Biochemist: Which surface of the target, an Actinomycetes ribonuclease H, does this minibinder cover?

The target sequence is MTNNEIIAATDGSSLANPGPSGWAWYVDENTWDSGGWDIATNNIAELTAVRELLIATRHTDRPILILSDSKYVINSLTKWVYSWKMRKWRKADGKPVLNQEIIQEIDSLMENRNIRMSWVNAHTGHPLNEAADSLARQAANNFSTRSAHIPGPGWTERSAK

The starting binder is SLSPPELRKIFEELIAELEAKYGITLDADEYDYLKNVFFNAKSLAEAKREVREEFAEIAAKKQ

The predicted pose of the binder on its target:
């Protein structure tokens, strides 16, 4: 019985929407990253956290469970993406899908990988979600005040094997 | 069977009703999210029900 699943939380934070924003993914104290922008939307931050996690973990074939408190991220990536692909990325009203480019990028990064996503209620105090939330908010604050932002260690073969 | 313009009008009127009911204004991301909920639902009845539920959650977070 071997459980090699990576369990990661992703989160985005915006001080105004749009406005100073941060993203983070968190696995453990030695395996996380964050970043941000002077101006972005909360949904872009949420999606970016997922994209960056998938990039950082591309070198492993371990299963990944992604925890998110964003119904937008969960619905976009696990349900709506299939309808959008069938409709050539046009919504039922004929307009382009919002955030299409990053969603397409994430969908491509998930291809041929064992990735699951699960929603977590932000109010339940889940430790991984709280850690990701804290890091994303800290990044958003750093970009708002133009303070130095220090990225996390990321995922390395030496530290996370 | 309603046309896309007719469905859009129903959605817009529903959002206006809910914004007035809860005393809030959606930002662009919240609006887009609810629009996707509405237009990906299996029926008009489900679309309205789901939007009402999701709007209530959004309003609770803002208050």
């Amino acid at each position: 019985m071997t459980n090699n699943e990576i369990i990661a939380a992703t989160d985005g934070s915006s001080l105004a929407n749009p406005g100073p924003s941060g993203w983070a993914w968190y696995v453990d104290e030695n395996t996380w990253d964050s970043g941000g922008w002077d101006i972005a939307t909360n949904n872009i931050a949420e999606l970016t956290a997922v994209r960056e996690l998938l990039i950082a973990t591309r070198h492993t074939d371990r299963p990944i469970l992604i925890l998110s408190d964003s119904k937008y991220v969960i619905n976009s990536l696990t349900k709506w993406v299939y309808s959008w692909k069938m409709r050539k990325w046009r919504k039922a009203d004929g307009k382009p899908v919002l955030n299409q480019e990053i969603i397409q990028e994430i969908d491509s990064l998930m291809e041929n990988r064992n990735i699951r996503m699960s929603w977590v209620n932000a109010h339940t105090g889940h430790p991984l979600n709280e850690a990701a939330d804290s890091l994303a908010r800290q990044a958003a604050n750093n970009f708002s005040t133009r303070s130095a932002h220090i990225p996390g260690p990321g995922w390395t073969e030496r530290s996370a094997k | 069977s309603l046309s896309p313009p007719e469905l859009r009008k129903i959605f817009e009127e529903l959002i206006a009703e809910l914004e007035a009911k809860y005393g809030i204004t959606l930002d662009a991301d919240e609006y887009d999210y609810l629009k996707n909920v509405f237009f990906n639902a299996k029926s008009l009845a489900e679309a309205k029900r789901e939007v009402r539920e999701e709007f209530a959650e959004i309003a609770a977070k803002k208050q």

Structural biologist: It covers a patch of helices and loops, mainly with its second helix. The target offers aromatic Tyr72 and Trp80, charged Lys71, Lys91 and Asp93, and a polar corner around Asn17, Thr41 and Asn43. Every structure and every verdict on binding here is computed rather than measured.

Biochemist: We compare each candidate with the best so far, the incumbent. Should the binder swap Glu57Gln make binding worse?

Structural biologist: No, it should bind about the same. On the third helix, a salt bridge to the target's Lys71 becomes a hydrogen bond, which suggests the charge is dispensable. The starting design stays.

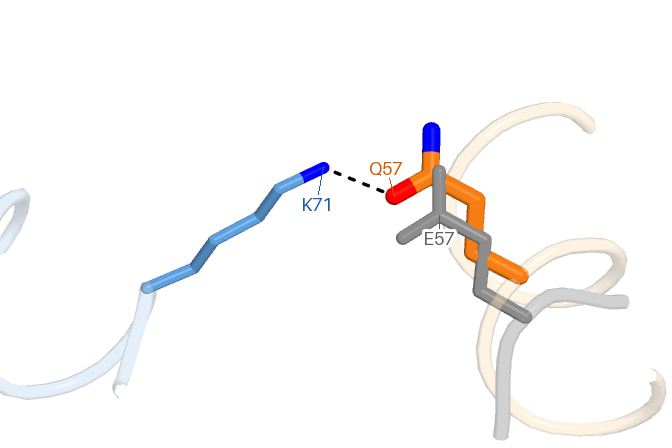
Glu57Gln beside target Lys71, with the old side chain gray, the new one orange and the target blue. Throughout, dashed lines are the polar contacts of just the one model drawn; some don't hold up in repeat predictions, and the text doesn't count them.

Biochemist: How does Asp27Gln change binding?

Structural biologist: It erodes predicted binding. Asp27, in the loop before the second helix, hydrogen-bonds to the target's Asn17. The glutamine candidate cannot be placed reliably, so a need for a short, acidic side chain is only an inference.

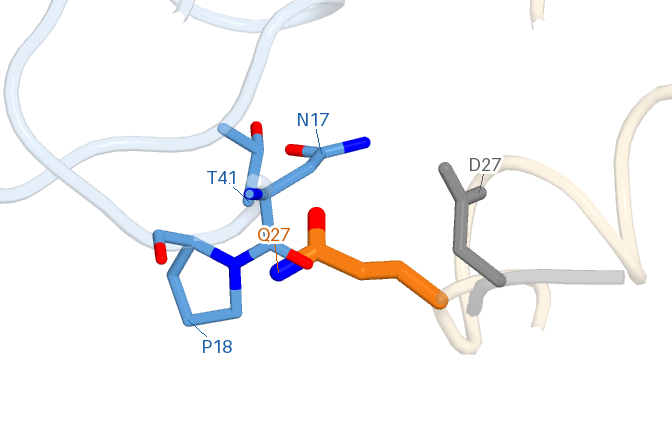
Asp27Gln with target Asn17, Pro18 and Thr41.

Biochemist: Does Asp29Thr with Asp32Phe help or harm?

Structural biologist: It is predicted to harm. On the second helix, Asp29 hydrogen-bonds to target Asn17 and rests against Thr41 and Asn43, while Asp32 pairs with target Lys91 and touches Leu98. With both acids gone, no dependable arrangement emerges, and neither swap can be blamed alone.

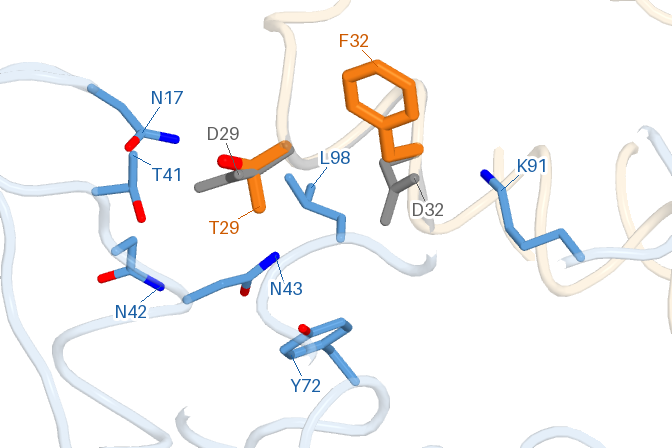
Asp29Thr and Asp32Phe laid onto the earlier pose, near target Asn17, Asn43, Lys91 and Leu98.

Biochemist: Where does Asp29His stand against the incumbent?

Structural biologist: Behind it in predicted binding. A ring may suit the target's polar corner less well than a small carboxylate, but the model is too uncertain to show what replaces the bond to Asn17.

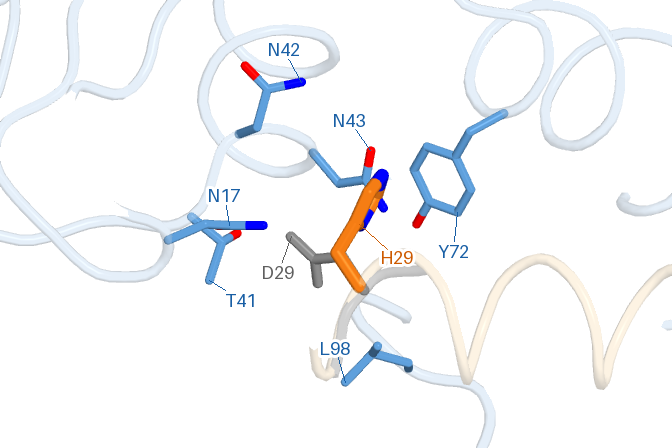
Asp29His laid onto the earlier pose, near target Asn17, Thr41 and Asn43.

Biochemist: Does Asp27Lys weaken or strengthen the grip?

Structural biologist: It is expected to weaken it. Lysine reverses the charge and cannot accept a hydrogen bond from target Asn17. Its placement is uncertain, but both replacements here point to a preference for aspartate.

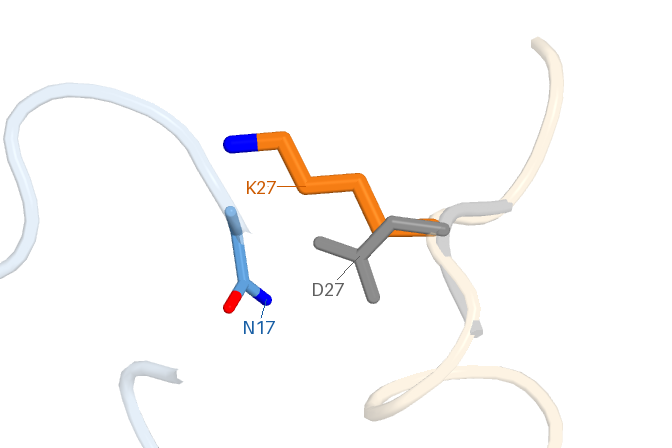
Asp27Lys laid onto the earlier pose, beside target Asn17.

Biochemist: How would you rate Asn40His?

Structural biologist: Beneficial, by prediction, and it becomes the incumbent. Both side chains lie against the target's Trp80 from the second helix. Histidine's flat ring may cover the indole better than a small amide does.

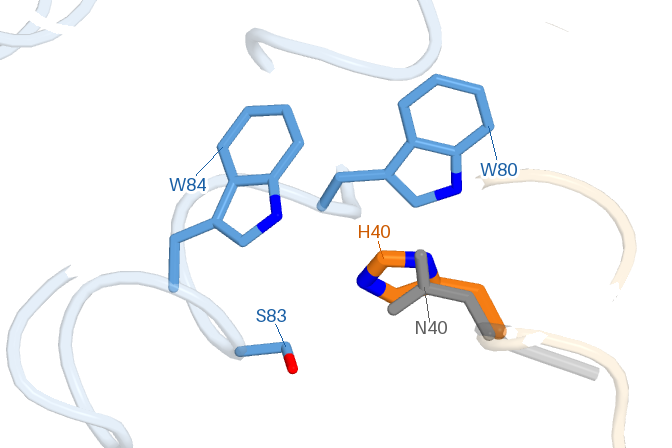
Asn40His with target Trp80, Ser83 and Trp84.

Biochemist: Should adding Asp32Gln and Tyr33Asn make it bind worse?

Structural biologist: Yes, it is predicted to bind worse. Binder Asp32 gives up target Lys91 and Leu98, and binder Tyr33 gives up its seat against target Lys71, Tyr72 and Trp80. The binder sits differently, and neither new residue holds a lasting contact. Either loss could be responsible.

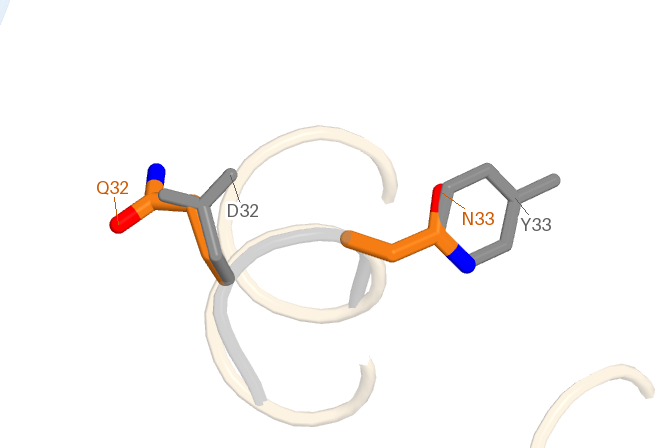
Asp32Gln and Tyr33Asn, with the old binder laid onto the new pose and no target residue close enough to draw.

Biochemist: What does Asp32Glu do to binding?

Structural biologist: It erodes computed binding severely. Glutamate still touches target Leu98 but loses the salt bridge to Lys91. The charge is unchanged, so the extra methylene probably puts the carboxylate out of position.

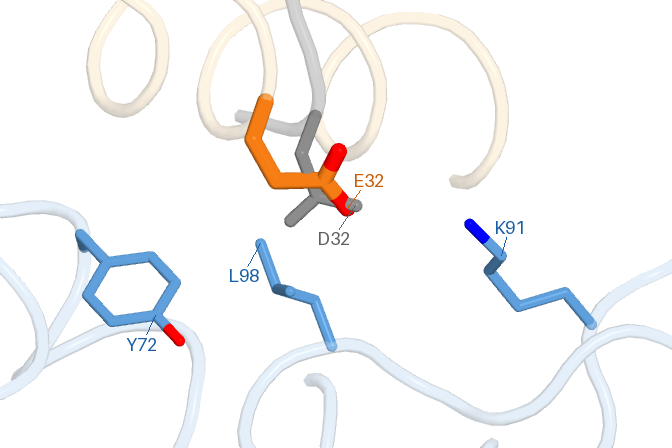
Asp32Glu with target Tyr72, Lys91 and Leu98.

Biochemist: Plainly, does Lys35Glu help or harm?

Structural biologist: It helps greatly in the prediction and is carried forward with His40. The old lysine, on the second helix, pairs with target Asp93 but sits near the positive Lys91. Glutamate reverses this, pairing with Lys91 while lying near Asp93. Binder Asn36 also gains a hydrogen bond to target Trp84. From this position, Lys91 appears to be the more valuable partner.

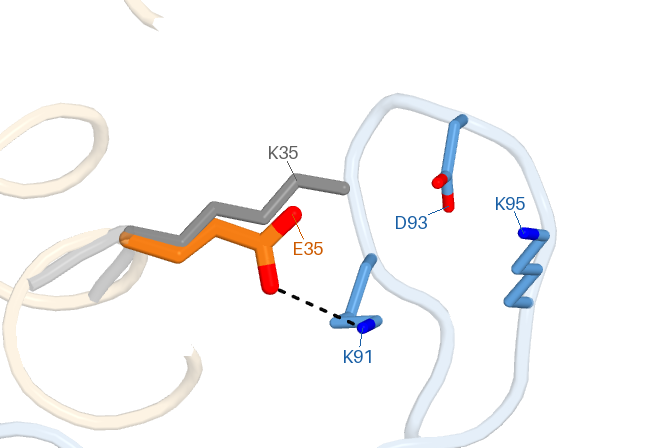
Lys35Glu with target Lys91, Asp93 and Lys95.

Biochemist: Where does Asp29Glu with Asn36Glu stand?

Structural biologist: Level with the incumbent, as modelled, so neither is kept. Glu29 retains the bonds to target Asn17 and the Asn43 backbone, adding others to Thr41, the Asn43 side chain and the Asn42 backbone. Glu36, like asparagine, touches target Trp80 and bonds to Trp84. Binder Asp32 and Tyr33 pick up target Lys91 and Asn75, respectively. The extra contacts bring no evident benefit.

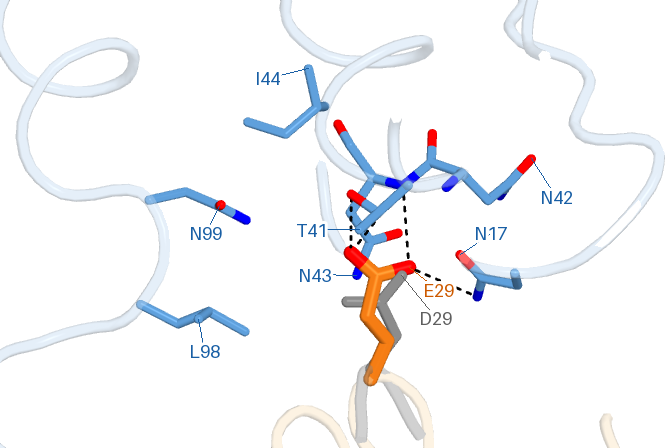
Asp29Glu with target Asn17, Thr41, Asn42 and Asn43.

Biochemist: Do Asp32Trp and Asn36Trp together weaken or strengthen the grip?

Structural biologist: They weaken the predicted grip sharply. In the incumbent, these small residues fit against the target's Leu98, Trp80 and Trp84. Two indoles may overcrowd that space, though there is no trustworthy structure to confirm it or to separate their effects.

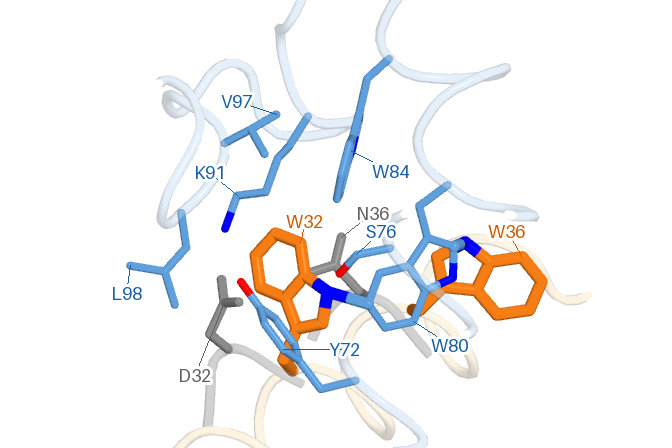
Asp32Trp and Asn36Trp with target Trp80, Trp84, Lys91 and Leu98.

Biochemist: What is your rating of Asn36Glu with His40Tyr?

Structural biologist: Most likely harmful, the predictions say. In the incumbent, His40 touches target Trp80 and Trp84 and hydrogen-bonds to Ser83. Tyrosine lies against Lys79, Trp80 and Ser83, without that bond or the Trp84 contact. Glu36 holds both target tryptophans, and binder Asp32 and Tyr33 again gain target Lys91 and Asn75. Since Glu36 also appears in a neutral pair, I suspect the tyrosine, but no candidate isolates it.

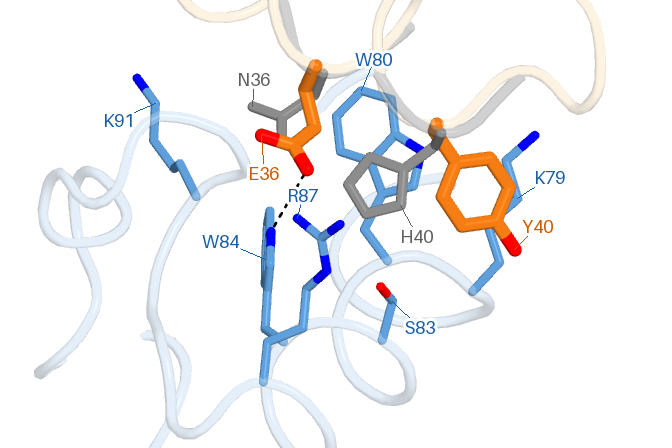
Asn36Glu and His40Tyr with target Lys79, Trp80, Ser83 and Trp84.

Biochemist: Should Asp29Glu alone bind worse than the incumbent?

Structural biologist: No, it is expected to bind about the same. The longer acid keeps its bonds to target Asn17 and the Asn43 backbone and adds bonds to the Thr41 and Asn43 side chains. This corner seems content with either carboxylate. Asp29 stays.

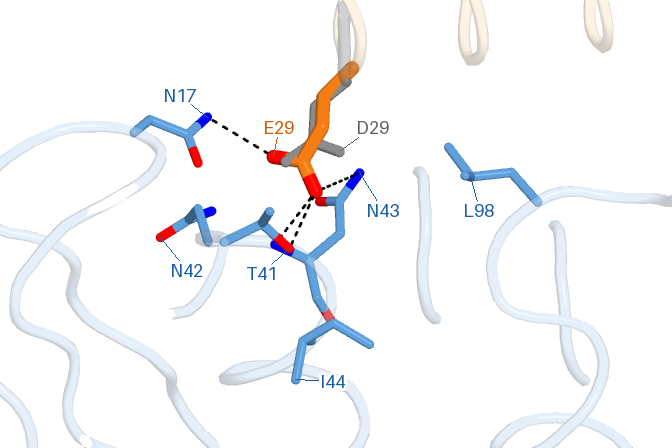
Asp29Glu with target Asn17, Thr41 and Asn43.

Biochemist: How do Arg8Lys and Tyr33Phe change binding?

Structural biologist: They boost predicted binding, and both enter the incumbent. Lys8, on the first helix, preserves the salt bridge to target Asp93. Phe33 sheds a hydroxyl but still nestles against target Lys71, Tyr72 and Trp80. Binder Asp29 gains bonds to target Asn43 and the Asn42 backbone, perhaps through slightly better seating. Neither swap can take sole credit.

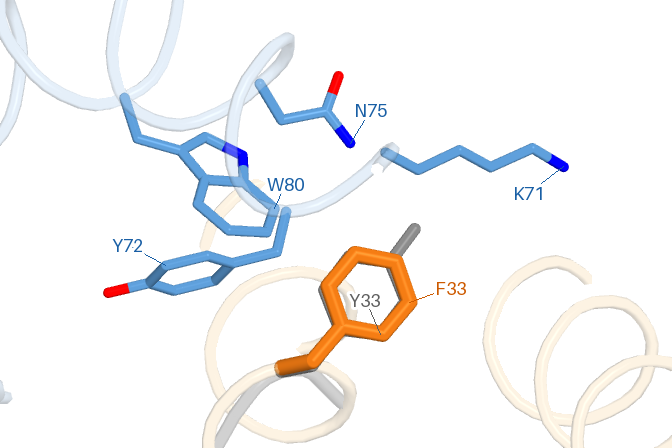
Tyr33Phe with target Lys71, Tyr72, Asn75 and Trp80.

Biochemist: Is Glu35Ser a help or a harm?

Structural biologist: A harm, as computed. Serine loses the salt bridge to target Lys91 and finds no stable partner. Binder Asp32 picks up that lysine, but Lys8 loses target Asp93 and binder Asp29 loses its two new bonds. So the value of Glu35 seems to go beyond removing a repulsive lysine.

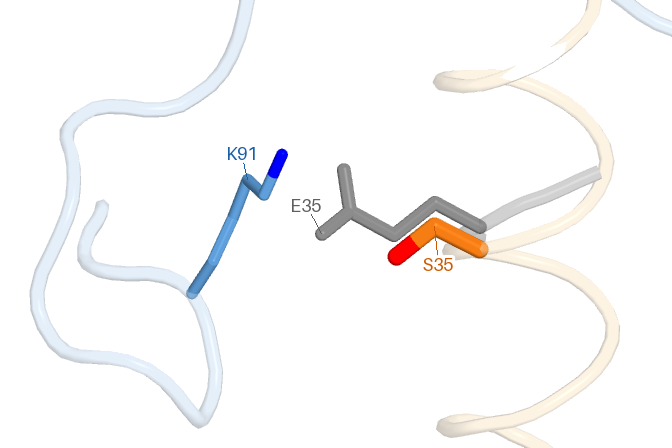
Glu35Ser beside target Lys91.

Biochemist: Where does Lys8Ile place?

Structural biologist: Level with the incumbent in predicted binding. Isoleucine trades the salt bridge for packing against target Ala92 and Asp93, so a positive charge here looks optional. Lys8 stays.

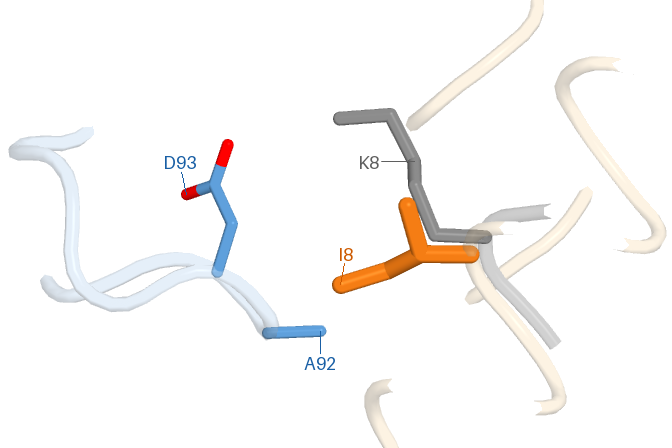
Lys8Ile with target Ala92 and Asp93.

Biochemist: Does Asp29Tyr loosen or tighten the grip?

Structural biologist: It loosens the modelled grip. Tyrosine leans on target Asn17 and Thr41 but makes none of aspartate's hydrogen bonds to Asn17, Asn42 and Asn43. Binder Asp27 also loses target Asn17, although binder Asp32 gains target Lys91. Packing apparently cannot replace the carboxylate's network.

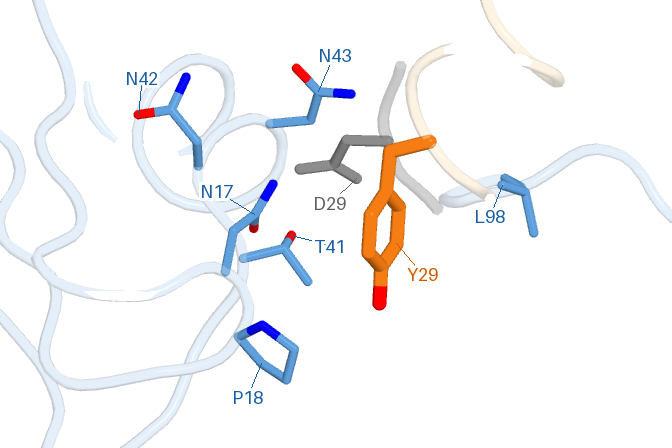
Asp29Tyr with target Asn17, Thr41, Asn42 and Asn43.

Biochemist: How do you rate Asn36Asp?

Structural biologist: Probably harmful, going by the prediction. Aspartate stays against target Trp80 but exchanges the Trp84 hydrogen bond for a salt bridge to Lys91. Binder Asp32 also pairs with that lysine, while Asp29 loses bonds to target Asn42 and Asn43. Another acid at Lys91 may be worth less than the Trp84 bond, which glutamate at this position preserves.

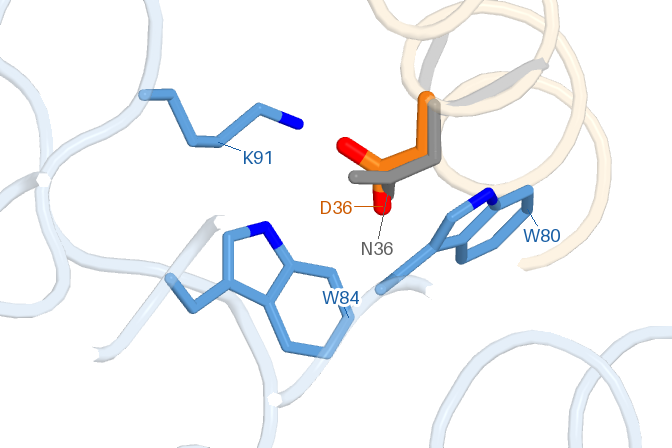
Asn36Asp with target Trp80, Trp84 and Lys91.

Biochemist: Should Glu57Ser bind worse?

Structural biologist: No, about the same is predicted, and the incumbent stays. Serine drops the salt bridge to target Lys71 and makes no regular contact. Binder Glu54 also pairs with that lysine in the incumbent, which may explain why both replacements here are tolerated.

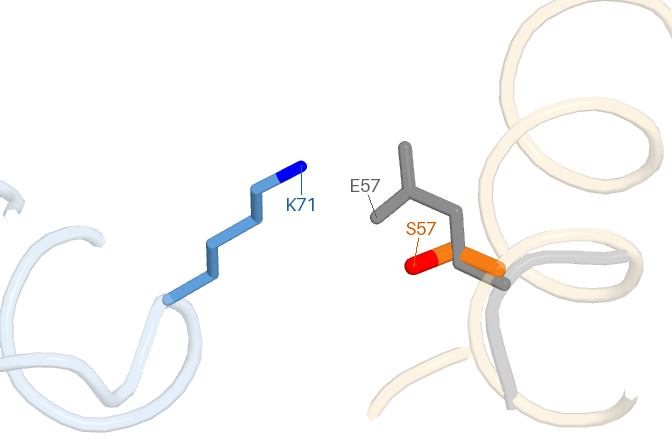
Glu57Ser beside target Lys71.

Biochemist: Which design comes out best overall?

Structural biologist: The one carrying Arg8Lys, Tyr33Phe, Lys35Glu and Asn40His. It is predicted to bind far better than the start, and its interface is modelled with confidence.

Its sequence is SLSPPELKKIFEELIAELEAKYGITLDADEYDFLENVFFHAKSLAEAKREVREEFAEIAAKKQ

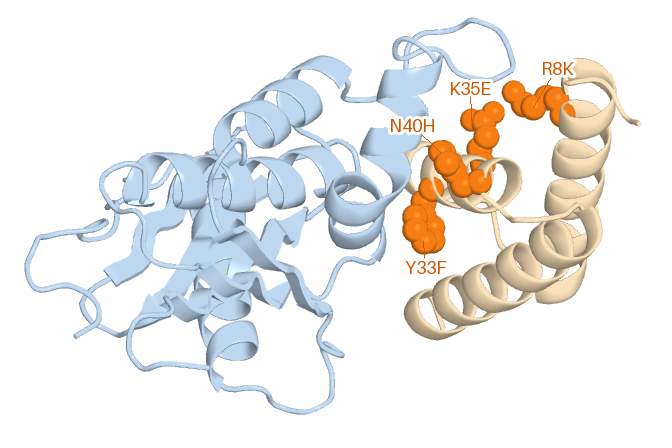
The final complex, with the target pale blue, the binder pale orange and the side chains that differ from the start as orange spheres.

Biochemist: What does this target want from a binder?

Structural biologist: The predictions favor a second helix that fits closely around the target's Trp80, using binder Phe33, Asn36, Val37 and His40. Position 33 seems to suit an aromatic ring, position 36 a side chain that hydrogen-bonds to target Trp84, and position 40 a histidine that touches both tryptophans and bonds to target Ser83. Binder Val37 is untested, as are Phe39 against target Ala92 and Glu54 against target Lys71.

They also favor well-placed acids on the binder: Asp27 for target Asn17, aspartate or glutamate at 29 for the polar corner, and especially Glu35 for target Lys91. Position 32 does best as aspartate, perhaps for its size, since in the best design it touches target Leu98 without a salt bridge. Binder positions 8 and 57 look tolerant.

The changes to avoid, by these predictions, are lysine at 27 or 35, rings at 29, a longer side chain at 32, aspartate at 36, and paired tryptophans at 32 and 36.